# Designing a minibinder against a Cyclobacteriaceae glycosyltransferase

The target, a glycosyltransferase from Cyclobacteriaceae (possibly a single domain of it): MKISIIIPSQNNTEYVGELLIYLKANISEYQLEEIIIVNDFEDKQFKKLAEKAHAKLYIFKDSNHKLKAEAGAFEAKGEILYFIKPGHFPPKYFAERIITAVKLKNELGSLYHPIIARVCKFCNWVWMDRLVLILSPMSNFFIVKKIFLLSGGLRYDGQTSSFSQFLKKKEFRFTFGLIQ

The starting minibinder, 93 residues long: GPMTDEEKRKLLIDDKEEFVGLMREVVAIMYENNPDPSPELKEDLKELLRKLMADFAGYLRRIIEGSPGLNGLAEELIEEAGEAVEELVEQLN

Folding the sequences together gives this model.
């Protein structure tokens, strides 16, 4: 079972360069299907960066990170999608945590929402899946690709059975990717 | 050892302030990630804020178990937190 990592970017070569080094050190070839970068436009330095890291580079001319994440998700071949919020780094052991969570039937989760842990001090765990969906649709979370496709993905025109409404109708288990 | 009533009093006040601040942060993060949120997203958040408020009320009531002299303070703080949460719900309208 392998992860497709999806990195939306606004041509931030310094951040993406540092992120790619971090990812190569923190996920094995047995856990990683691919790294997909979705950037605003073609840039020579950015293209060289992606090629050096053996990452797939797609161009989507829109500054909306949700739409970039969706475009990357439709190109992805991994069984698990992992979306990285721009400017963020996954916690240590993220790949093992994600794969373990999916093996335990957690079909989506967030590894990077410190506010969720703070809210859990006061509130029942049962609401945390909804809180993740409201706060960070497509930011710093993983989902089993088949479930993402069944949801119809994030729709640009707001047609939808919104992704959050689809997930509200299903029983699913949520995993915190808590603070490093 | 077990918390004293004075320690519980401080915890009630501090935790109410923290909870209200967290609910404001939740709304702010939602708008940061969704600058033009759909009516459905707003309704989902309103429903969630009310459920989180109900859980918080239960949390404060558990702190004061065995300390009946704190019942009045706990209910005052629950009412204040509820008013703050309903203000956030109104902002989402």
């Amino acid at each position: 079972m392998k992860i497709s990592i999806i990195i939306p970017s606004q041509n931030n070569t310094e951040y993406v360069g540092e992120l790619l080094i971090y990812l190569k050190a923190n996920i094995s070839e047995y856990q990683l299907e691919e790294i997909i970068i979705v950037n605003d436009f073609e840039d020579k330095q950015f293209k060289k960066l992606a090629e050096k890291a053996h990452a797939k580079l797609y161009i989507f001319k829109d500054s909306n990170h949700k739409l970039k994440a969706e475009a990357g998700a439709f190109e992805a071949k991994g069984e698990i999608l992992y979306f990285i919020k721009p400017g963020h780094f996954p916690p240590k052991y993220f790949a093992e945590r994600i794969i373990t969570a999916v093996k335990l039937k957690n079909e989506l989760g967030s590894l990077y929402h410190p506010i969720i842990a703070r809210v859990c001090k006061f509130c029942n765990w049962v609401w945390m899946d909804r809180l993740v969906l409201i706060l960070s649709p497509m930011s710093n979370f993983f989902i089993v690709k088949k479930i993402f496709l069944l949801s119809g993905g994030l729709r640009y025109d707001g047609q939808t059975s919104s992704f959050s409404q689809f997930l509200k109708k299903k029983e699913f288990r949520f995993t915190f990717g808590l603070i490093q | 050892g077990p918390m004293t009533d004075e320690e519980k009093r401080k915890l009630l006040i501090d935790d109410k302030e923290e909870f209200v601040g967290l609910m404001r942060e939740v709304v702010a993060i939602m708008y940061e990630n969704n600058p033009d949120p759909s009516p459905e997203l707003k309704e989902d958040l309103k429903e969630l804020l009310r459920k989180l408020m109900a859980d918080f009320a239960g949390y404060l009531r558990r702190i004061i178990e065995g300390s009946p002299g704190l019942n009045g303070l706990a209910e005052e703080l629950i009412e204040e937190a509820g008013e703050a949460v309903e203000e956030l719900v109104e902002q989402l309208n």

The target's site combined a hydrophobic stretch (I115, V119, F122, W127, L131, I134 and L135) with basic residues, including K66, K85, R118, K121, R130 and K168. The binder lay against it with two helices joined by a loop.

All structures and outcomes here are model predictions, not experimental results. Each variant was built on the best design so far, the baseline, and compared with it.

## N33E/D44E

The double substitution N33E/D44E was predicted to be affinity-neutral. In binder helix 1, N33 had hydrogen-bonded to the backbone of target L135, whereas E33 formed a salt bridge with K85 and a backbone hydrogen bond to K66. In helix 2, D44 had paired with target K168, which the longer E44 only grazed. A gain and a loss may have cancelled, and neither substitution was kept.

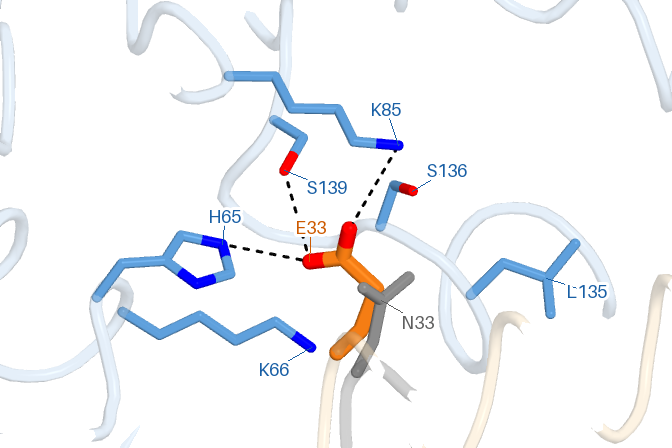
N33E near target K66, K85 and L135, with the old side chain in gray, the new one in orange and target residues in blue. Throughout, dashed lines are the polar contacts of just the one model drawn; the description keeps to bonds found in a majority of the models.

## P39E

The binder carrying P39E matched the baseline in predicted binding. Neither proline nor glutamate at this helix 2 position made steady contact with the target, so the added charge apparently had no partner.

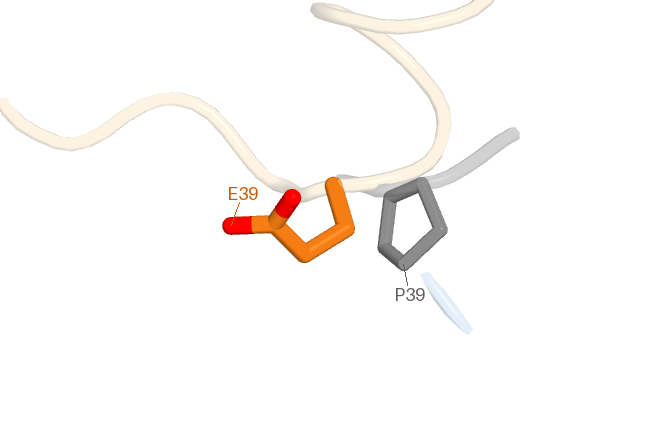
P39E, with no target residue close enough to be drawn.

## E40S

No effect on affinity was expected from E40S. The helix 2 glutamate had rested against target Q165, while the shorter serine only brushed S161, suggesting that the Q165 contact contributed little.

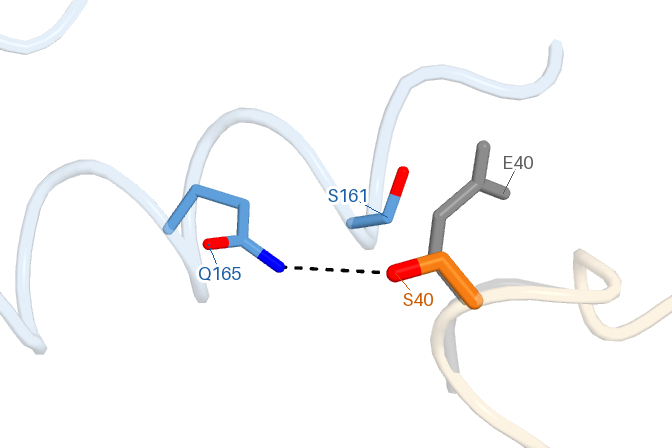
E40S beside target S161 and Q165.

## L22F

Incorporating L22F was predicted to reduce affinity. In helix 1, L22 had nestled among target I115, R118, V119 and F122. With phenylalanine there, the binder could not be placed reliably, perhaps because the rigid ring did not fit the space.

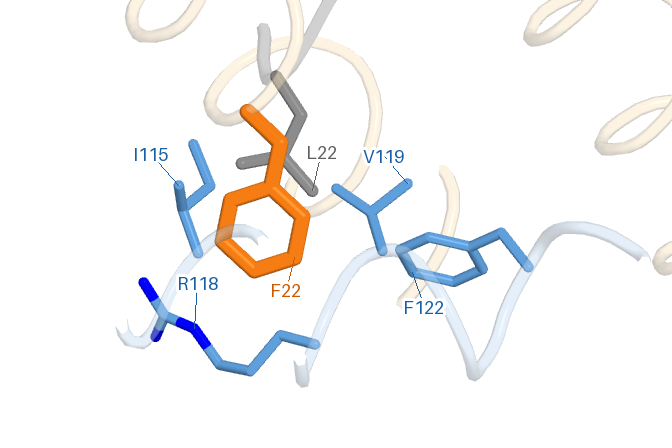
L22F among target I115, R118, V119 and F122.

## L22W

With L22W, modelled binding weakened sharply. Again no trustworthy pose emerged, so the new contacts are unknown. The larger penalty for the larger ring was consistent with limited room around L22, and leucine stayed.

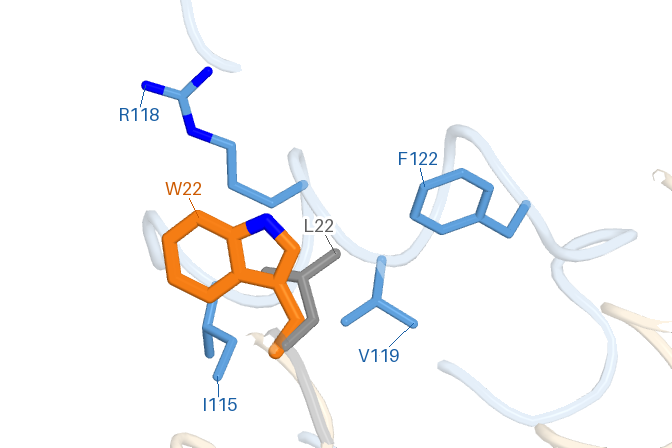
L22W among target I115, R118, V119 and F122.

## N33E

On its own, N33E was classed as affinity-enhancing in the prediction. In place of the hydrogen bond to target L135, E33 formed salt bridges with K66 and K85, a hydrogen bond to S139 and a backbone hydrogen bond to K66. A carboxylate suits this lysine-rich spot, and the result implied that D44E had masked its benefit earlier. This variant became the baseline.

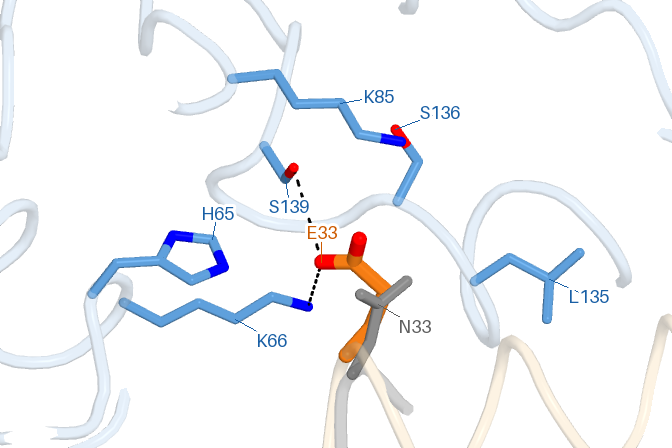
N33E with target K66, K85, L135 and S139.

## L45G

The L45G variant was computed to bind about as well as the baseline. L45, in helix 2, had leaned on target I134, which glycine hardly reached. The contacts do not explain this tolerance, particularly as glycine tends to destabilize helices. Leucine was retained.

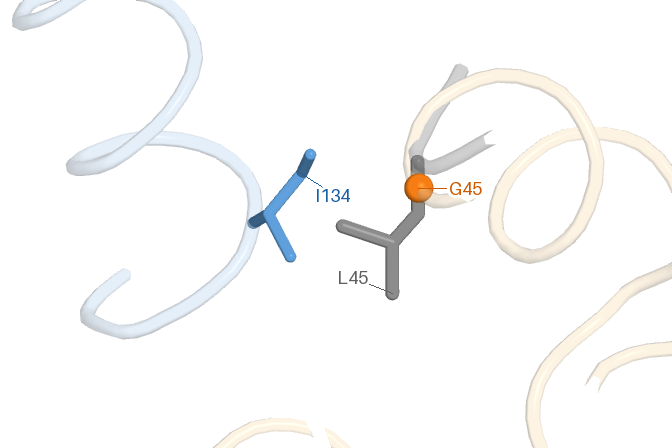
L45G next to target I134.

## E47A

E47A had no appreciable effect on predicted affinity. Alanine gave up the salt bridge from helix 2 to target R130 and made no lasting contact of its own. Exposed ion pairs compete with water and can be worth little, as this one seemed to be.

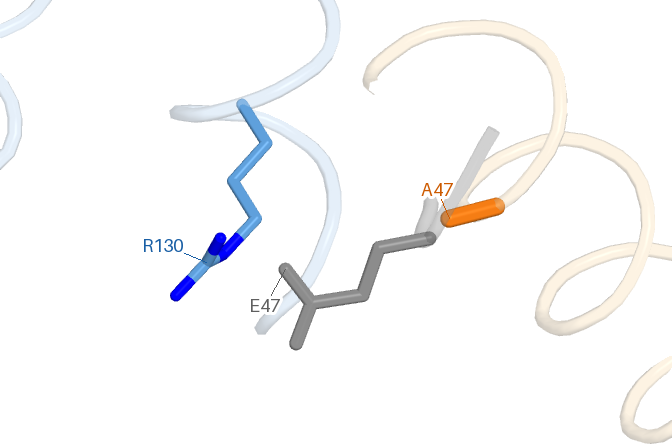
E47A next to target R130.

## L22I/L41W

Introducing L22I/L41W was expected to lower affinity. The branched I22 touched target I115, R118 and F122 but lost leucine's contact with V119, while W41 in helix 2 met I134 just as leucine had. Binder E33 also lost its salt bridge to K66 and its hydrogen bond to S139. Neither substitution was tried alone, so the cost cannot be assigned.

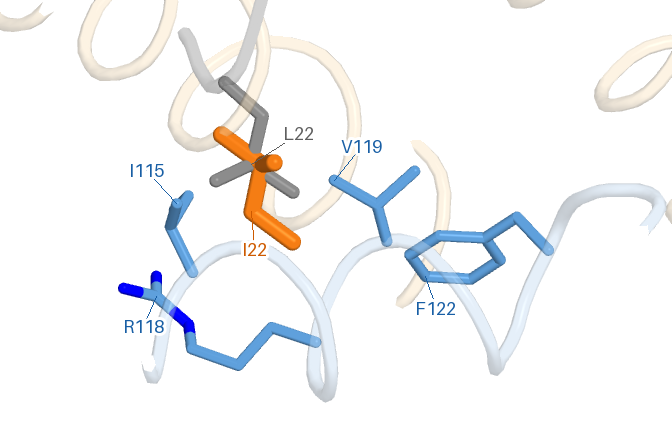
L22I among target I115, R118, V119 and F122.

## D44Q

For D44Q, the computed call was weaker binding. Aspartate had touched target I134 and paired with K168; neutral glutamine lost the salt bridge and only skimmed I134. The bridge from binder E33 to K66 disappeared too. Together with D44E, this suggested that both the charge and the short length of aspartate mattered.

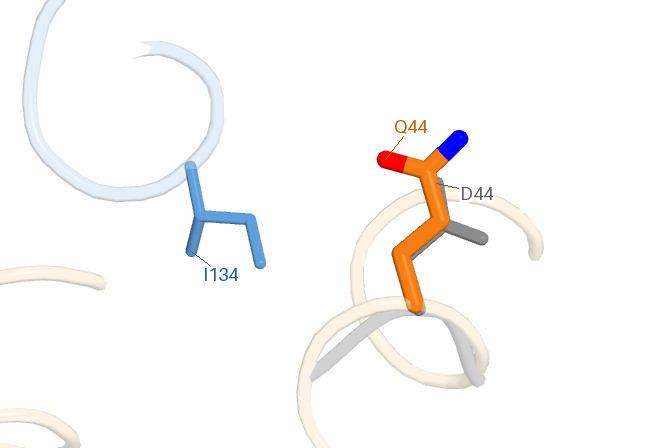
D44Q near target I134, with the old binder laid onto the new pose.

## E33M

E33M was predicted to be affinity-reducing. Methionine settled against target L135 but could not replace glutamate's bonds to K66, K85 and S139, and binder D44 lost its pairing with K168. Hydrophobic contact appeared a poor trade for these polar interactions.

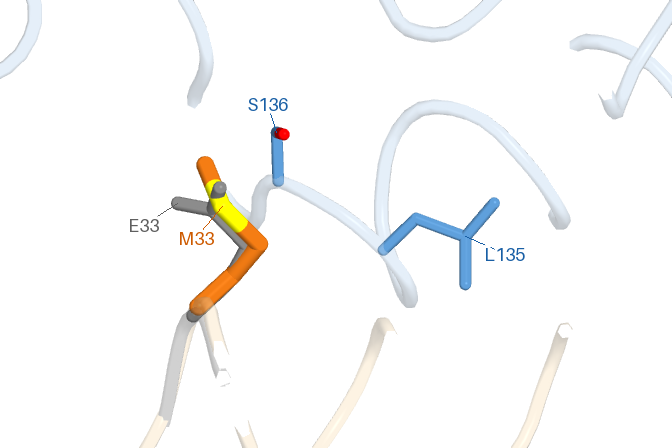
E33M near target L135 and S136, with the old binder laid onto the new pose.

## E18Y

The binder carrying E18Y outperformed the baseline in modelled binding. In helix 1, E18 had paired with target K121 and touched F122. Tyrosine gave up the salt bridge but lay against both R118 and F122 and hydrogen-bonded to R118. A ring with a polar tip plausibly suits neighboring arginine and phenylalanine side chains. E18Y joined N33E in the baseline.

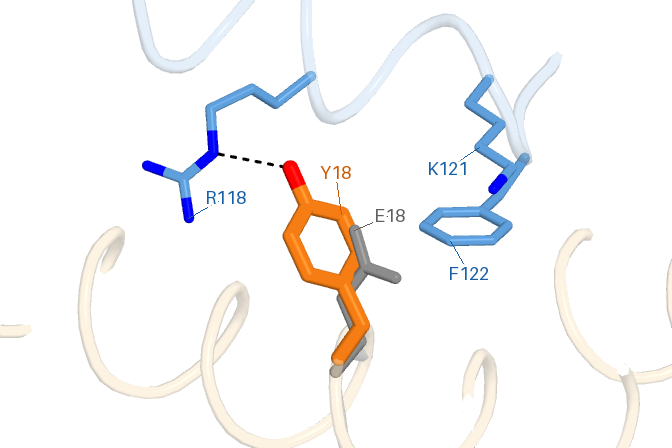
E18Y with target R118, K121 and F122.

## I29E/S38D

The predicted effect of I29E/S38D on affinity was strongly beneficial. In helix 1, E29 preserved isoleucine's contacts with target I115 and L135, reached H113 and added a salt bridge to K85. In the loop, D38 kept serine's hydrogen bond to target S161 and gained contact with Q159, including a backbone hydrogen bond. Binder L22 and V26 lost touch with I115. Either substitution could have driven the gain, and both were carried forward.

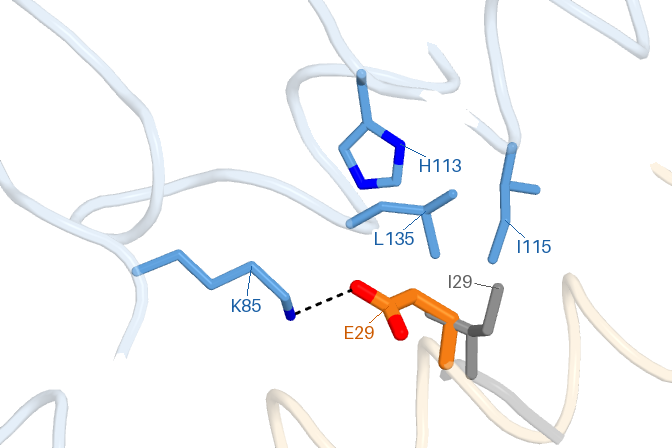
I29E with target K85, H113, I115 and L135.

## E29L

Incorporating E29L was predicted to cut affinity substantially. Leucine still touched target I115 and L135, but lost K85 and H113. Binder L22 and V26 regained I115, while hydrogen bonds from E33 to H65 and from N34 to T160 vanished. Since D38 remained, this pointed to a real role for E29, whose side chain can lie along hydrophobic residues and still deliver a charge to K85.

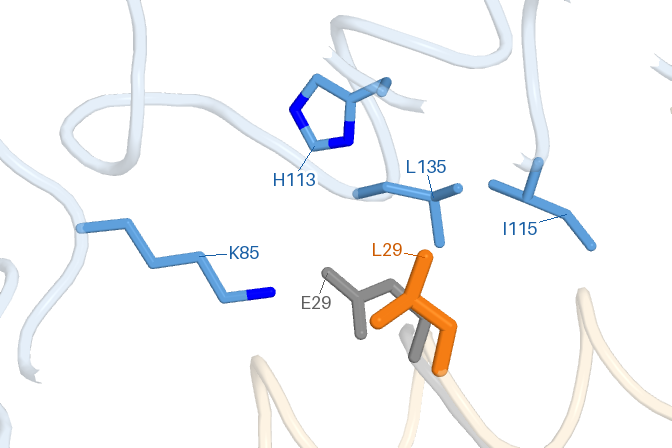
E29L with target K85, H113, I115 and L135.

## E33V

With E33V, computed binding fell far below the baseline. Valine retained the backbone hydrogen bond to target K66 and touched L135, but the salt bridges to K66 and K85 and hydrogen bonds to H65 and S139 were gone. The glutamate side chain therefore seemed to supply most of this position's value.

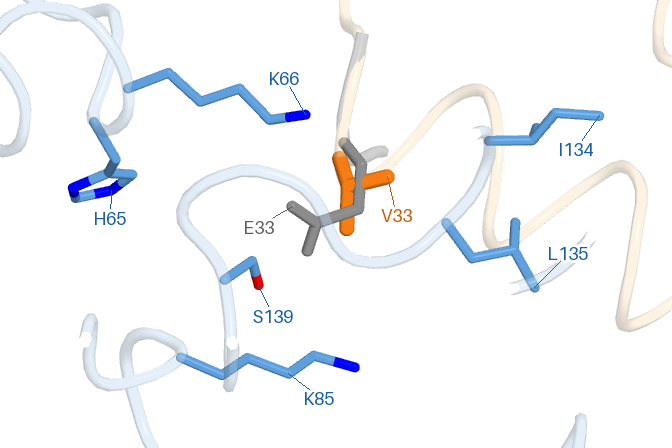
E33V with target H65, K66, K85, L135 and S139.

## E33T/D38Y

The prediction classed E33T/D38Y as strongly affinity-reducing. Short, uncharged threonine replaced glutamate's network with a hydrogen bond to the backbone of target L135, as the original asparagine had made. Y38 rested on Q159 and S161 without aspartate's hydrogen bonds. Losing E33 might have been enough to explain the drop, so the effect of Y38 remained unclear.

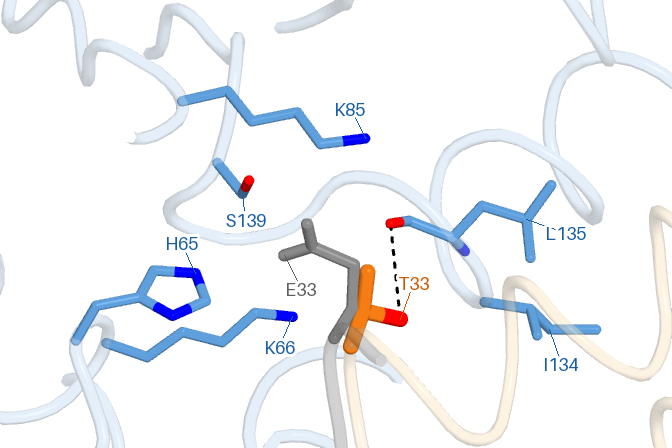
E33T with target H65, K66, K85, L135 and S139.

## E25F/E33R

The E25F/E33R variant greatly underperformed the baseline in predicted binding, and its pose was too uncertain to read contacts from. Phenylalanine removed the helix 1 acid that had paired with target R118, and arginine put a positive charge where E33 had met K66 and K85. Repulsion is plausible, but the two effects could not be separated.

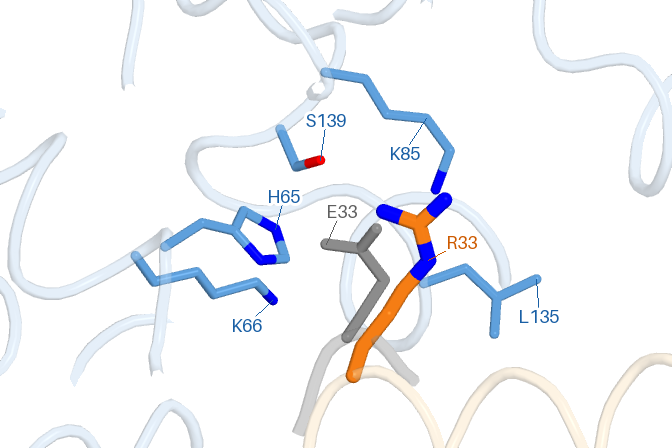
E33R near target K66, K85 and S139, with the variant laid onto the earlier design's pose.

## E33K

The expected effect of E33K on affinity was severely detrimental, and no dependable pose was found. Here the charge reversal stood alone, supporting the inference that target K66 and K85 disfavor a positive neighbor. The baseline kept its glutamate.

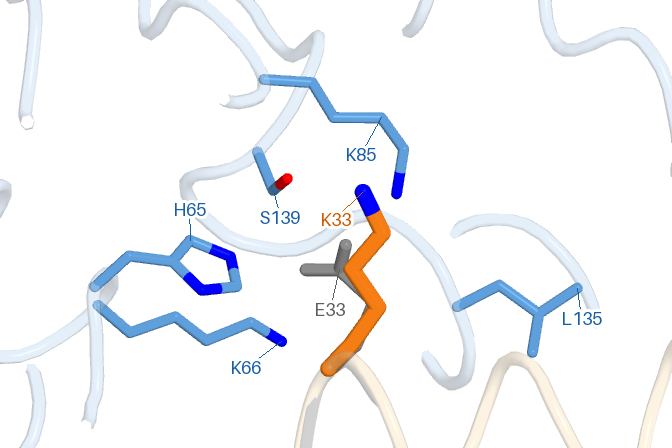
E33K near target K66, K85 and S139, with the variant laid onto the earlier design's pose.

## The final design

The best design carried E18Y/I29E/N33E/S38D. It had a confidently modelled interface and was predicted to bind far better than the start.

Its sequence: GPMTDEEKRKLLIDDKEYFVGLMREVVAEMYEENPDPDPELKEDLKELLRKLMADFAGYLRRIIEGSPGLNGLAEELIEEAGEAVEELVEQLN

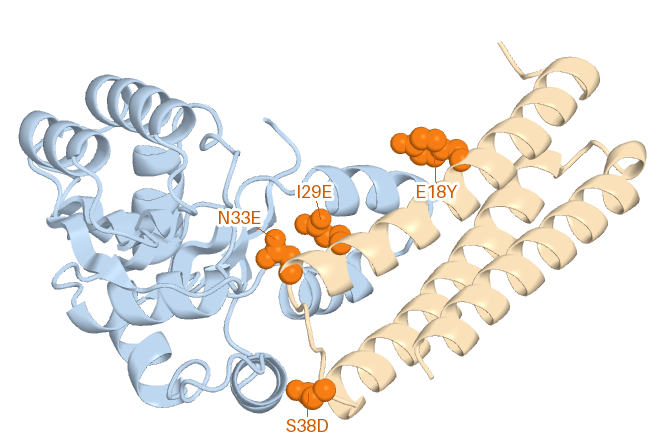
The final complex, with the target in pale blue, the binder in pale orange and side chains that differ from the start as orange spheres.

## What this target wants from a binder

Above all, the predictions favor acidic side chains facing target K66 and K85. Glutamate at binder position 33 reached both lysines along with H65 and S139, and glutamate at 29 paired with K85 while covering I115 and L135. Aspartate was preferred at 44, opposite K168. Aspartate at 38 fitted beside Q159 and S161, though its contribution was never isolated.

Along the hydrophobic stretch, the predictions favor leucine at binder position 22 and tyrosine at 18, near target R118 and F122. Binder F19, F56 and Y59 also surrounded F122, and L48, L52 and D55 met W127, but these positions were not varied. The substitutions tried at 39, 40, 45 and 47 made little predicted difference.

The changes to avoid, by these predictions, are aromatic rings at 22, a purely hydrophobic side chain at 29, glutamine at 44 and probably glutamate there too, and an uncharged or positive residue at 33.